# Mutating a minibinder against a Knr4/Smi1-like protein

The target is a Knr4/Smi1-like domain-containing protein from Arsenicibacter rosenii: MSGQTGPPQPAGQPVLEEVDRLPDDLVRFYELCGGVTLFMGQSGQIRIVRPAEFVRANPVIVGELCQSDRSYEWFIVASDDNGQYVTFDLSTSRSGWCYDSFWDRHGVPGQNDILAHSFIGFLNLVVLSEGVDFYWFLSDFVSLGDAYS

The starting design is a 94-residue minibinder: SELEEDYDELLKLLKEYASSPSKDSSKLSSFLSKVLKEKGKDYLLELHVVFKAKQSNEKNREVYYYRVALGNYFKSVGLKKEANKKYKKYVESQ

Here is the predicted structure of the unmutated complex.
Amino acid sequence: MSGQTGPPQPAGQPVLEEVDRLPDDLVRFYELCGGVTLFMGQSGQIRIVRPAEFVRANPVIVGELCQSDRSYEWFIVASDDNGQYVTFDLSTSRSGWCYDSFWDRHGVPGQNDILAHSFIGFLNLVVLSEGVDFYWFLSDFVSLGDAYS
Amino acid sequence: SELEEDYDELLKLLKEYASSPSKDSSKLSSFLSKVLKEKGKDYLLELHVVFKAKQSNEKNREVYYYRVALGNYFKSVGLKKEANKKYKKYVESQ
Repeated sequence: MSGQTGPPQPAGQPVLEEVDRLPDDLVRFYELCGGVTLFMGQSGQIRIVRPAEFVRANPVIVGELCQSDRSYEWFIVASDDNGQYVTFDLSTSRSGWCYDSFWDRHGVPGQNDILAHSFIGFLNLVVLSEGVDFYWFLSDFVSLGDAYS
Repeated sequence: SELEEDYDELLKLLKEYASSPSKDSSKLSSFLSKVLKEKGKDYLLELHVVFKAKQSNEKNREVYYYRVALGNYFKSVGLKKEANKKYKKYVESQ
């Protein structure tokens, strides 16, 4: 009933200028599955985006590239389709770090909790939450810091 | 003040939306559109900035719904990206 996994989408890789920039764990995920919705019908419902949707976050969320801001290197990796985005850092120093990019938190210093340091770390925490809510909403969530620190 | 009165009404309507099983946003949308029409875009965006500045930065389901409702409204009137940018500039100026 609640908490069903939606149909896996066709496998494929993001079309990036530098496709080799993707961490191995995300590449492996997309080799198996081109996105999936987890915990359908629950508060924690979240969709790992299709490869074509793995794009720079700023044009989607803010409407411009923001090339001088560190969020320039953040890409959309997950969405609840209601304004909660999770972004994925492709900068050299923070490759694979995942951030809370709710539409009105994204790119605002102090408001972008670090959710995980890798895609597989993020995915494991989502699965462990059992869809009760986004794990970063749970009372036992311990932030790893802020994306701008 | 006029802004404080509009803030109180906005918060009331957002609380009603968040607690409603149907998530009917019609009252909220009517209020915000009346504000937009009667007081202008700059006033509406200021109201949004004040709301964001005063609201808790808590991550909970009620505040999630406030943000969803505001996001949907601003998208419907073509102001979502501008609202985001105004708030970001406010935070950066602090």

The target site consists largely of loops. It combines aromatic residues (Phe102, Trp103, Phe134, Phe137) with acidic ones (including Asp80, Asp104 and Asp133) and the basic Arg105. The binder faces it with helices 3, 4 and 5 and the loop preceding helix 4.

All structures here, and all gains, losses and neutral outcomes, are computed rather than measured. Each step mutates the binder that is the running best and is compared with it.

1. Tyr64 to His, in helix 4, is predicted to bind more weakly. The tyrosine lies against target Phe102, Phe134 and Phe137 and hydrogen-bonds to target Asp80 and Asn82. Histidine still meets Phe102 and Phe137 but loses the other partners, probably because its shorter side chain cannot span both the aromatic patch and the polar rim.

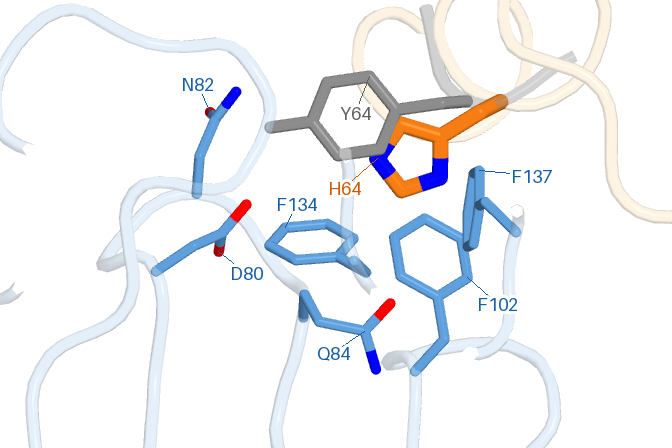
Tyr64 to His, with the old side chain gray, the new one orange, and target residues including Asp80, Asn82 and Phe102 blue. Throughout, dashed lines are the polar contacts of just the one model drawn; the discussion ignores those that don't recur across predictions.

2. Asn57 to Trp in the loop, with Tyr64 to Val, makes predicted binding much weaker. The original asparagine hydrogen-bonds to target Arg105 and touches target Gln111. The mutant cannot be placed reliably on the target, so its contacts are unknown, and neither mutation can be blamed alone.

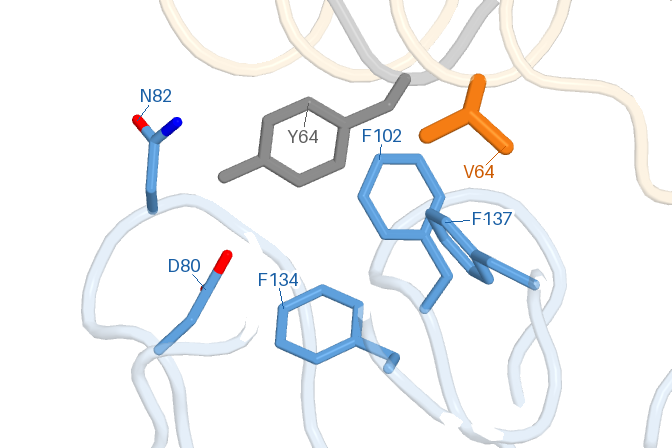
Tyr64 to Val, with target Asp80, Asn82, Phe102, Phe134 and Phe137.

3. With Asn60 to Leu in the loop and Asn84 to Asp in helix 5, computed binding goes down sharply. The leucine gains contact with target Trp136 and Phe137. The aspartate stays against target Trp103 but loses the hydrogen bond to its backbone and sits near target Asp104, while binder Lys59 loses its salt bridge to target Asp100. These electrostatic costs may outweigh the added hydrophobic contact.

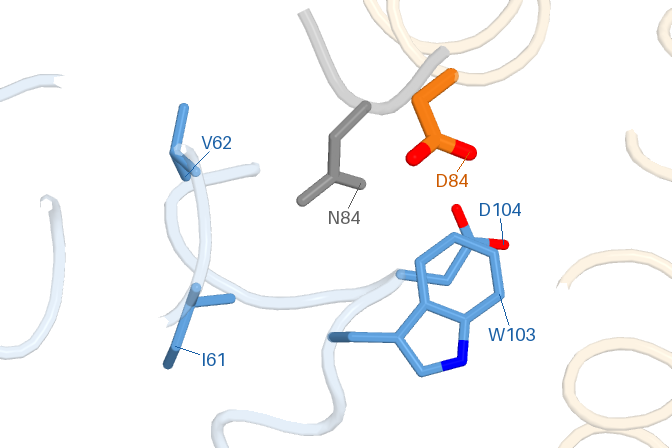
Asn84 to Asp, with target Ile61, Val62, Trp103 and Asp104.

4. Arg61 to Ala and Phe74 to Trp, both in helix 4, leave the design far less likely to bind, by the model. The arginine forms a salt bridge with target Asp133 and a hydrogen bond to the backbone of target Ser43, whereas alanine makes no lasting contact. The tryptophan meets target Trp103 more fully than phenylalanine does, apparently without compensating.

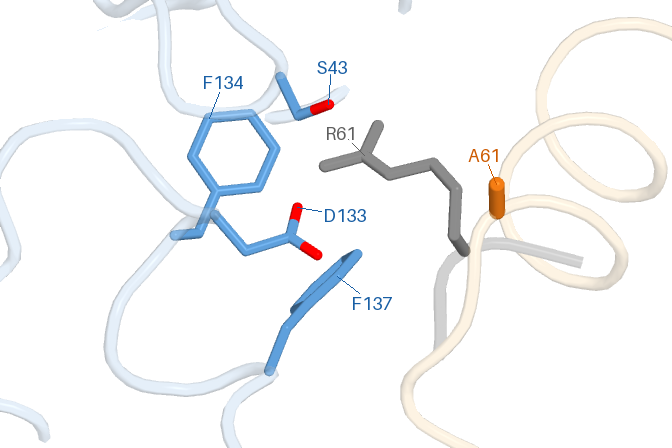
Arg61 to Ala, with target Ser43, Asp133, Phe134 and Phe137.

5. Arg61 to Glu, on its own, gives weaker predicted binding. Glutamate holds neither Ser43 nor Asp133 of the target and finds no other steady partner. A likely reason is that a carboxylate can neither pair with an aspartate nor donate a hydrogen bond to a backbone carbonyl.

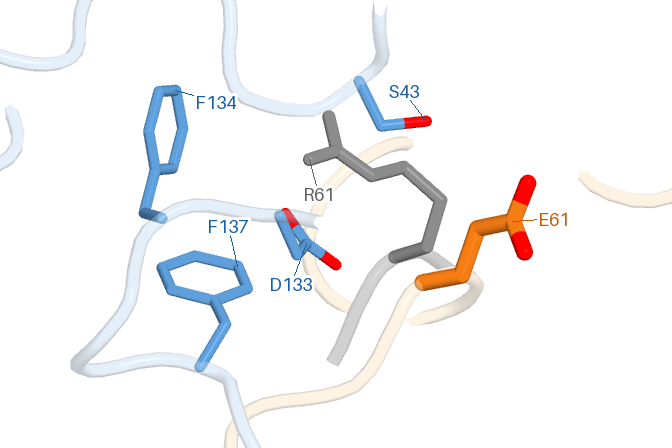
Arg61 to Glu, with target residues including Ser43 and Asp133.

6. Arg61 to Ser, combined with Lys80 to Asp in helix 5, is predicted to bind much more weakly. Serine seems too short to reach the arginine's partners. The new aspartate touches target Trp103 as the lysine does, but binder Tyr64 loses its hydrogen bond to target Asn82. Either mutation may contribute to the decline.

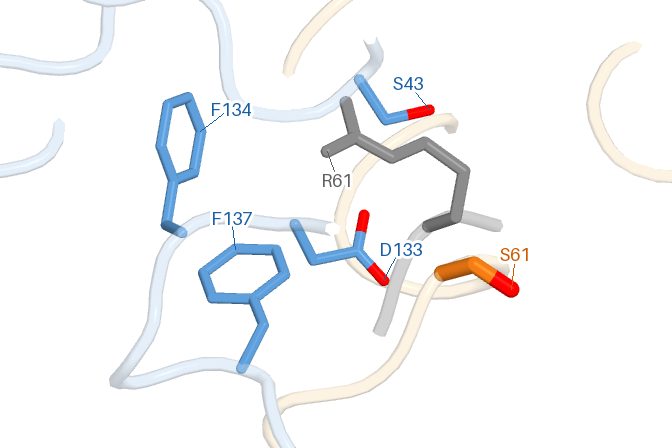
Arg61 to Ser, shown with target Ser43, Asp133, Phe134 and Phe137.

7. Computed binding goes down steeply with Asn57 to Leu and Arg61 to His. Histidine touches target Ser43 and hydrogen-bonds to target Asp133, but the salt bridge and the bond to the Ser43 backbone are gone. Leucine also gives up the asparagine's contacts with target Arg105 and Gln111, so the cost may come from both positions.

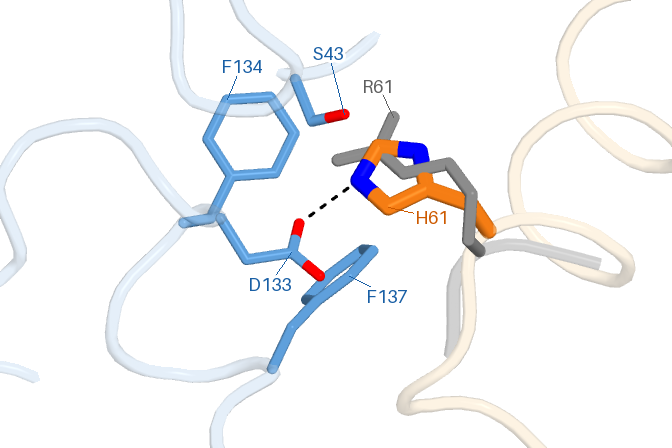
Arg61 to His, with target residues including Ser43 and Asp133.

8. Arg61 to Phe alone makes predicted binding far weaker. The ring rests against target Ser43, Asp133, Phe134 and Phe137 without the arginine's polar bonds, and binder Lys59 leaves target Trp136. Broad nonpolar contact appears to be a poor substitute for those bonds. Charge cannot be the whole explanation, however, since glutamate here costs less than phenylalanine.

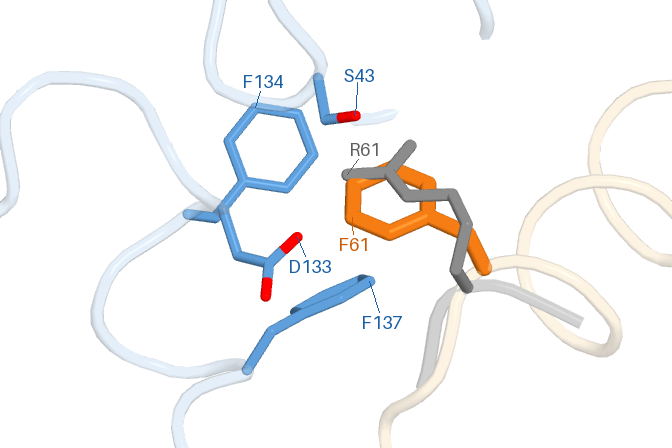
Arg61 to Phe, with target Ser43, Asp133, Phe134 and Phe137.

9. Asn60 to Met with Arg61 to Ile is much less likely to bind, by the model. Methionine loses the asparagine's faint contact with target Phe137, isoleucine only grazes target Asp133, and binder Glu58 and Lys59 let go of target Arg105. The missing arginine is again a plausible cause, although the pair does not isolate it.

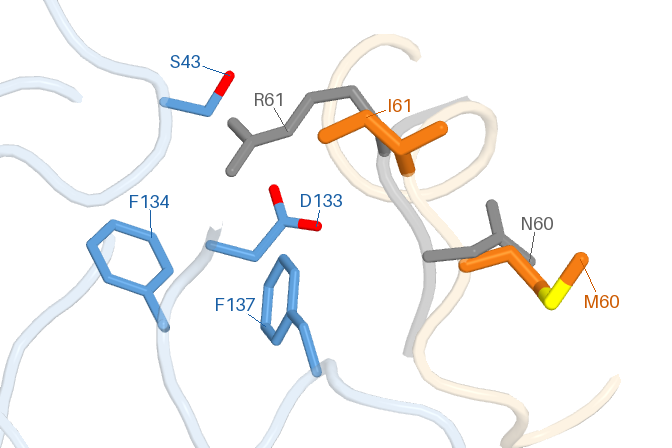
Arg61 to Ile and Asn60 to Met, with target Ser43, Asp133, Phe134 and Phe137.

10. Leu3 to Ile in helix 1, with Ala53 to Asp in helix 3, is predicted to bind more tightly. Neither position has a steady target contact before or after, and elsewhere binder Glu58 loses its backbone hydrogen bond to target Arg105. The contacts do not explain the gain, nor show which mutation supplies it. Both are carried forward in the new running best.

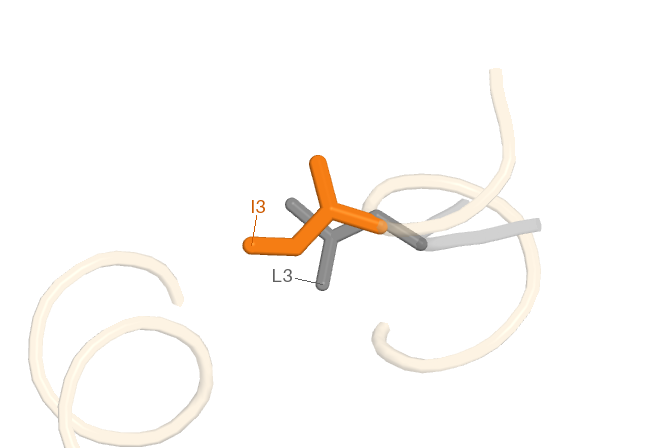
Leu3 to Ile, with no target residue near enough to be drawn.

11. With Tyr64 to Ser, computed binding goes down sharply. Of the tyrosine's target partners, only Phe137 remains. Serine also carries a hydroxyl, but without the ring to extend it, the group presumably falls short of target Asp80 and Asn82.

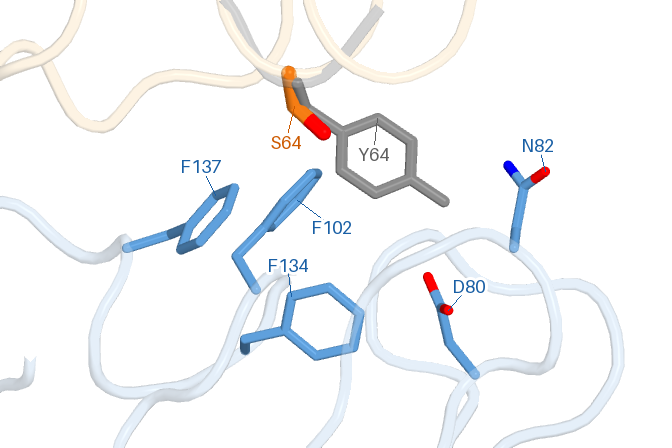
Tyr64 to Ser, with target Asp80, Asn82, Phe102, Phe134 and Phe137.

12. Gly71 to Asp in helix 4, with Lys80 to Ile, gives much weaker predicted binding. Both new side chains lie against target Trp103, which the lysine also contacts and the glycine only brushes. Binder Asn84 shifts its hydrogen bond from the backbone of Trp103 to that of target Ile61, and binder Lys52 and Asn57 lose polar contacts. Crowding around the tryptophan is one possible cause, though the two mutations are not separated.

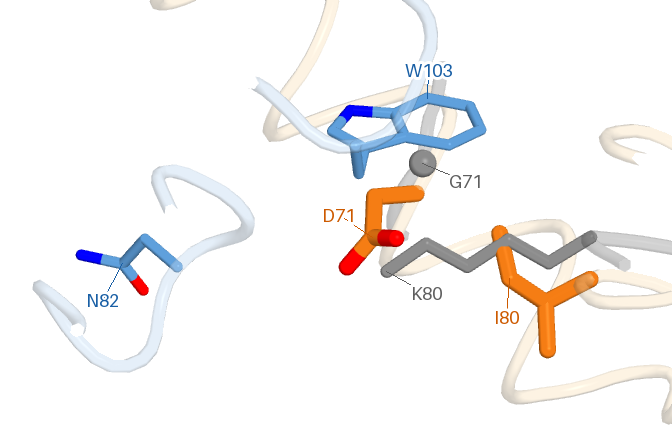
Gly71 to Asp and Lys80 to Ile, with target Asn82 and Trp103.

13. Tyr64 to Leu is predicted to bind far more weakly. Like histidine, leucine keeps target Phe102 and Phe137 while losing Phe134 and the hydrogen bonds to Asp80 and Asn82. Hydrophobic bulk alone seems insufficient. Histidine's milder penalty may reflect its flat, polar ring, although it is judged against an earlier running best.

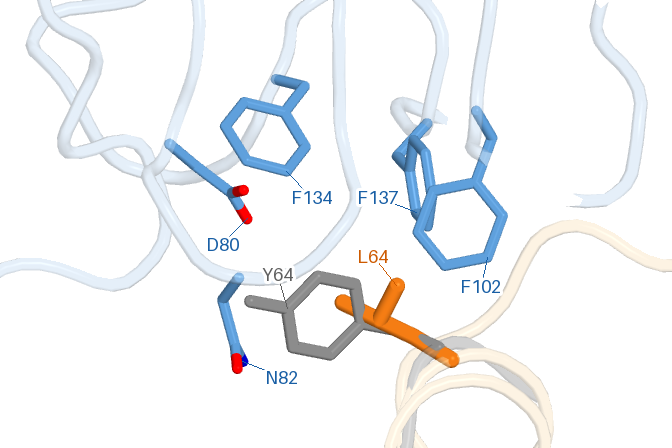
Tyr64 to Leu, shown with target Asp80, Asn82, Phe102, Phe134 and Phe137.

14. Gln55 to Thr in helix 3, with Asn84 to Pro, leaves computed binding about unchanged. Neither residue at position 55 has a steady target contact. Proline keeps the asparagine's contact with target Val62 and lies against target Trp103 without bonding to its backbone. That bond may be dispensable, or offset as binder Phe74 meets Trp103 and binder Glu58 regains target Arg105. Neither mutation is kept.

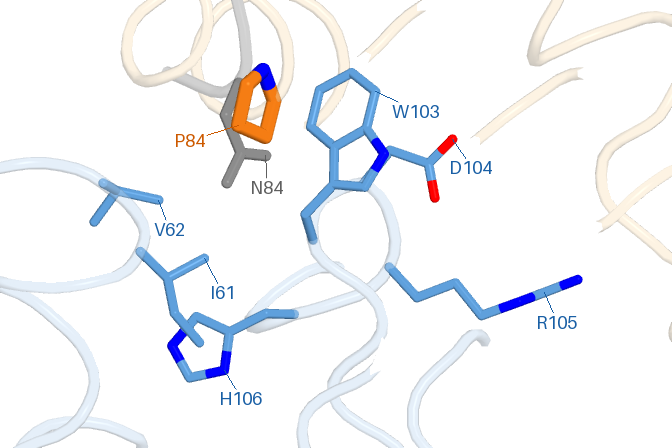
Asn84 to Pro, with target residues including Val62, Trp103 and Asp104.

15. Tyr64 to Thr together with Gly71 to Val is far less likely to bind, by the model. No dependable bound arrangement emerges, so there are no new contacts to examine. Losing the tyrosine could account for this, as could added bulk near target Trp103.

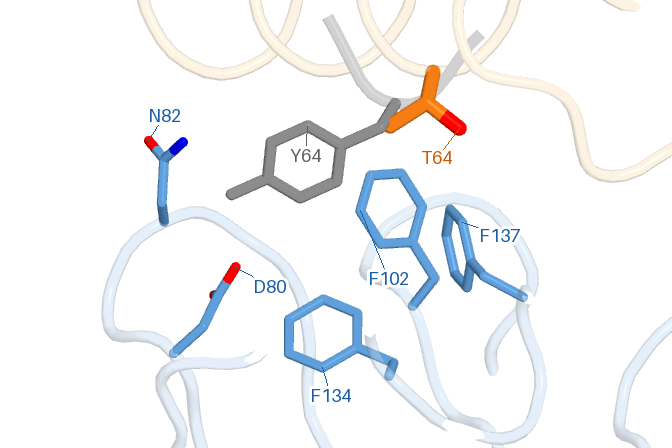
Tyr64 to Thr, with target Asp80, Asn82, Phe102, Phe134 and Phe137.

16. With Lys52 to Ala, in helix 3, predicted binding is stronger. The lysine's salt bridge to target Asp104 disappears, and the alanine's backbone hydrogen-bonds to target Arg105. In helix 5 of the binder, Ala83 now touches target Trp103, Asn84 bonds to the backbone of target His106, and Lys88 bonds to target Tyr148. Binder Asn57 and Tyr87 lose hydrogen bonds to target Arg105 and Gln111, respectively. The smaller side chain may let the binder settle into a fit worth more than the salt bridge. The mutation is kept.

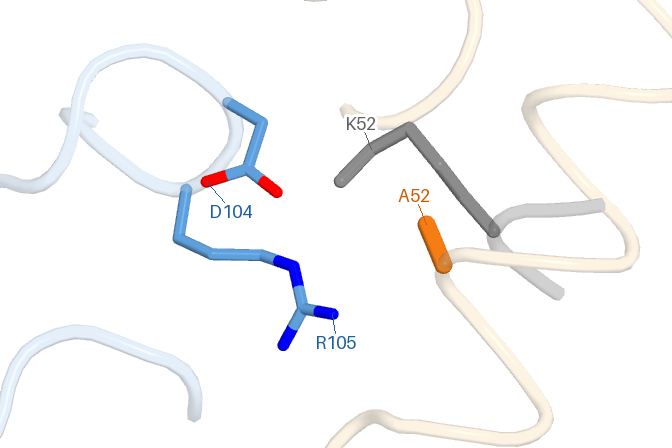
Lys52 to Ala, with target Asp104 and Arg105.

The best design overall carries Leu3 to Ile, Lys52 to Ala and Ala53 to Asp, and is predicted to bind much more tightly than the start, with a confidently modelled interface: SEIEEDYDELLKLLKEYASSPSKDSSKLSSFLSKVLKEKGKDYLLELHVVFADKQSNEKNREVYYYRVALGNYFKSVGLKKEANKKYKKYVESQ

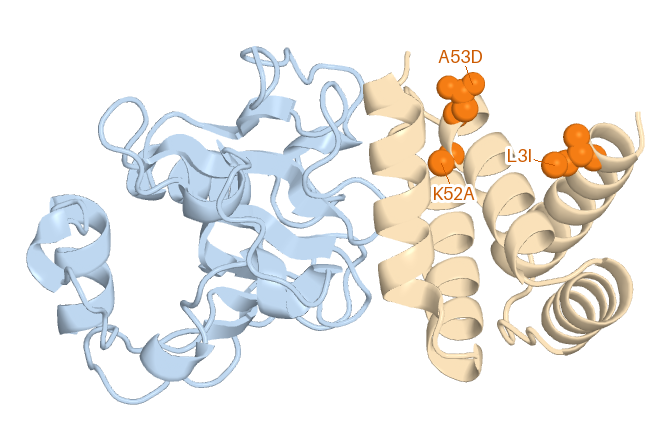
The final complex, with the target pale blue, the binder pale orange, and side chains that differ from the start as orange spheres.

The predictions favor a binder anchored by two side chains of helix 4. Position 64 suits tyrosine, whose ring meets the target's phenylalanines while its hydroxyl reaches target Asp80 and Asn82. Position 61 suits arginine, which is long enough to link target Asp133 with the Ser43 backbone. Every tested design replacing either has weaker predicted binding, whether the substitute is small, acidic, aliphatic or another ring.

At binder position 52, the predictions prefer alanine to lysine, with the backbone of residues 52, 55 and 56 holding target Arg105. Binder Ile3 and Asp53 are supported only as a pair. The modelled interface also uses binder Lys59, Arg67, Lys85 and Lys88 against target carboxylates, although no step mutates them. On the less certain evidence of paired mutations, the predictions favor keeping binder position 71 small and avoiding aspartate at binder positions 71, 80 and 84, around target Trp103.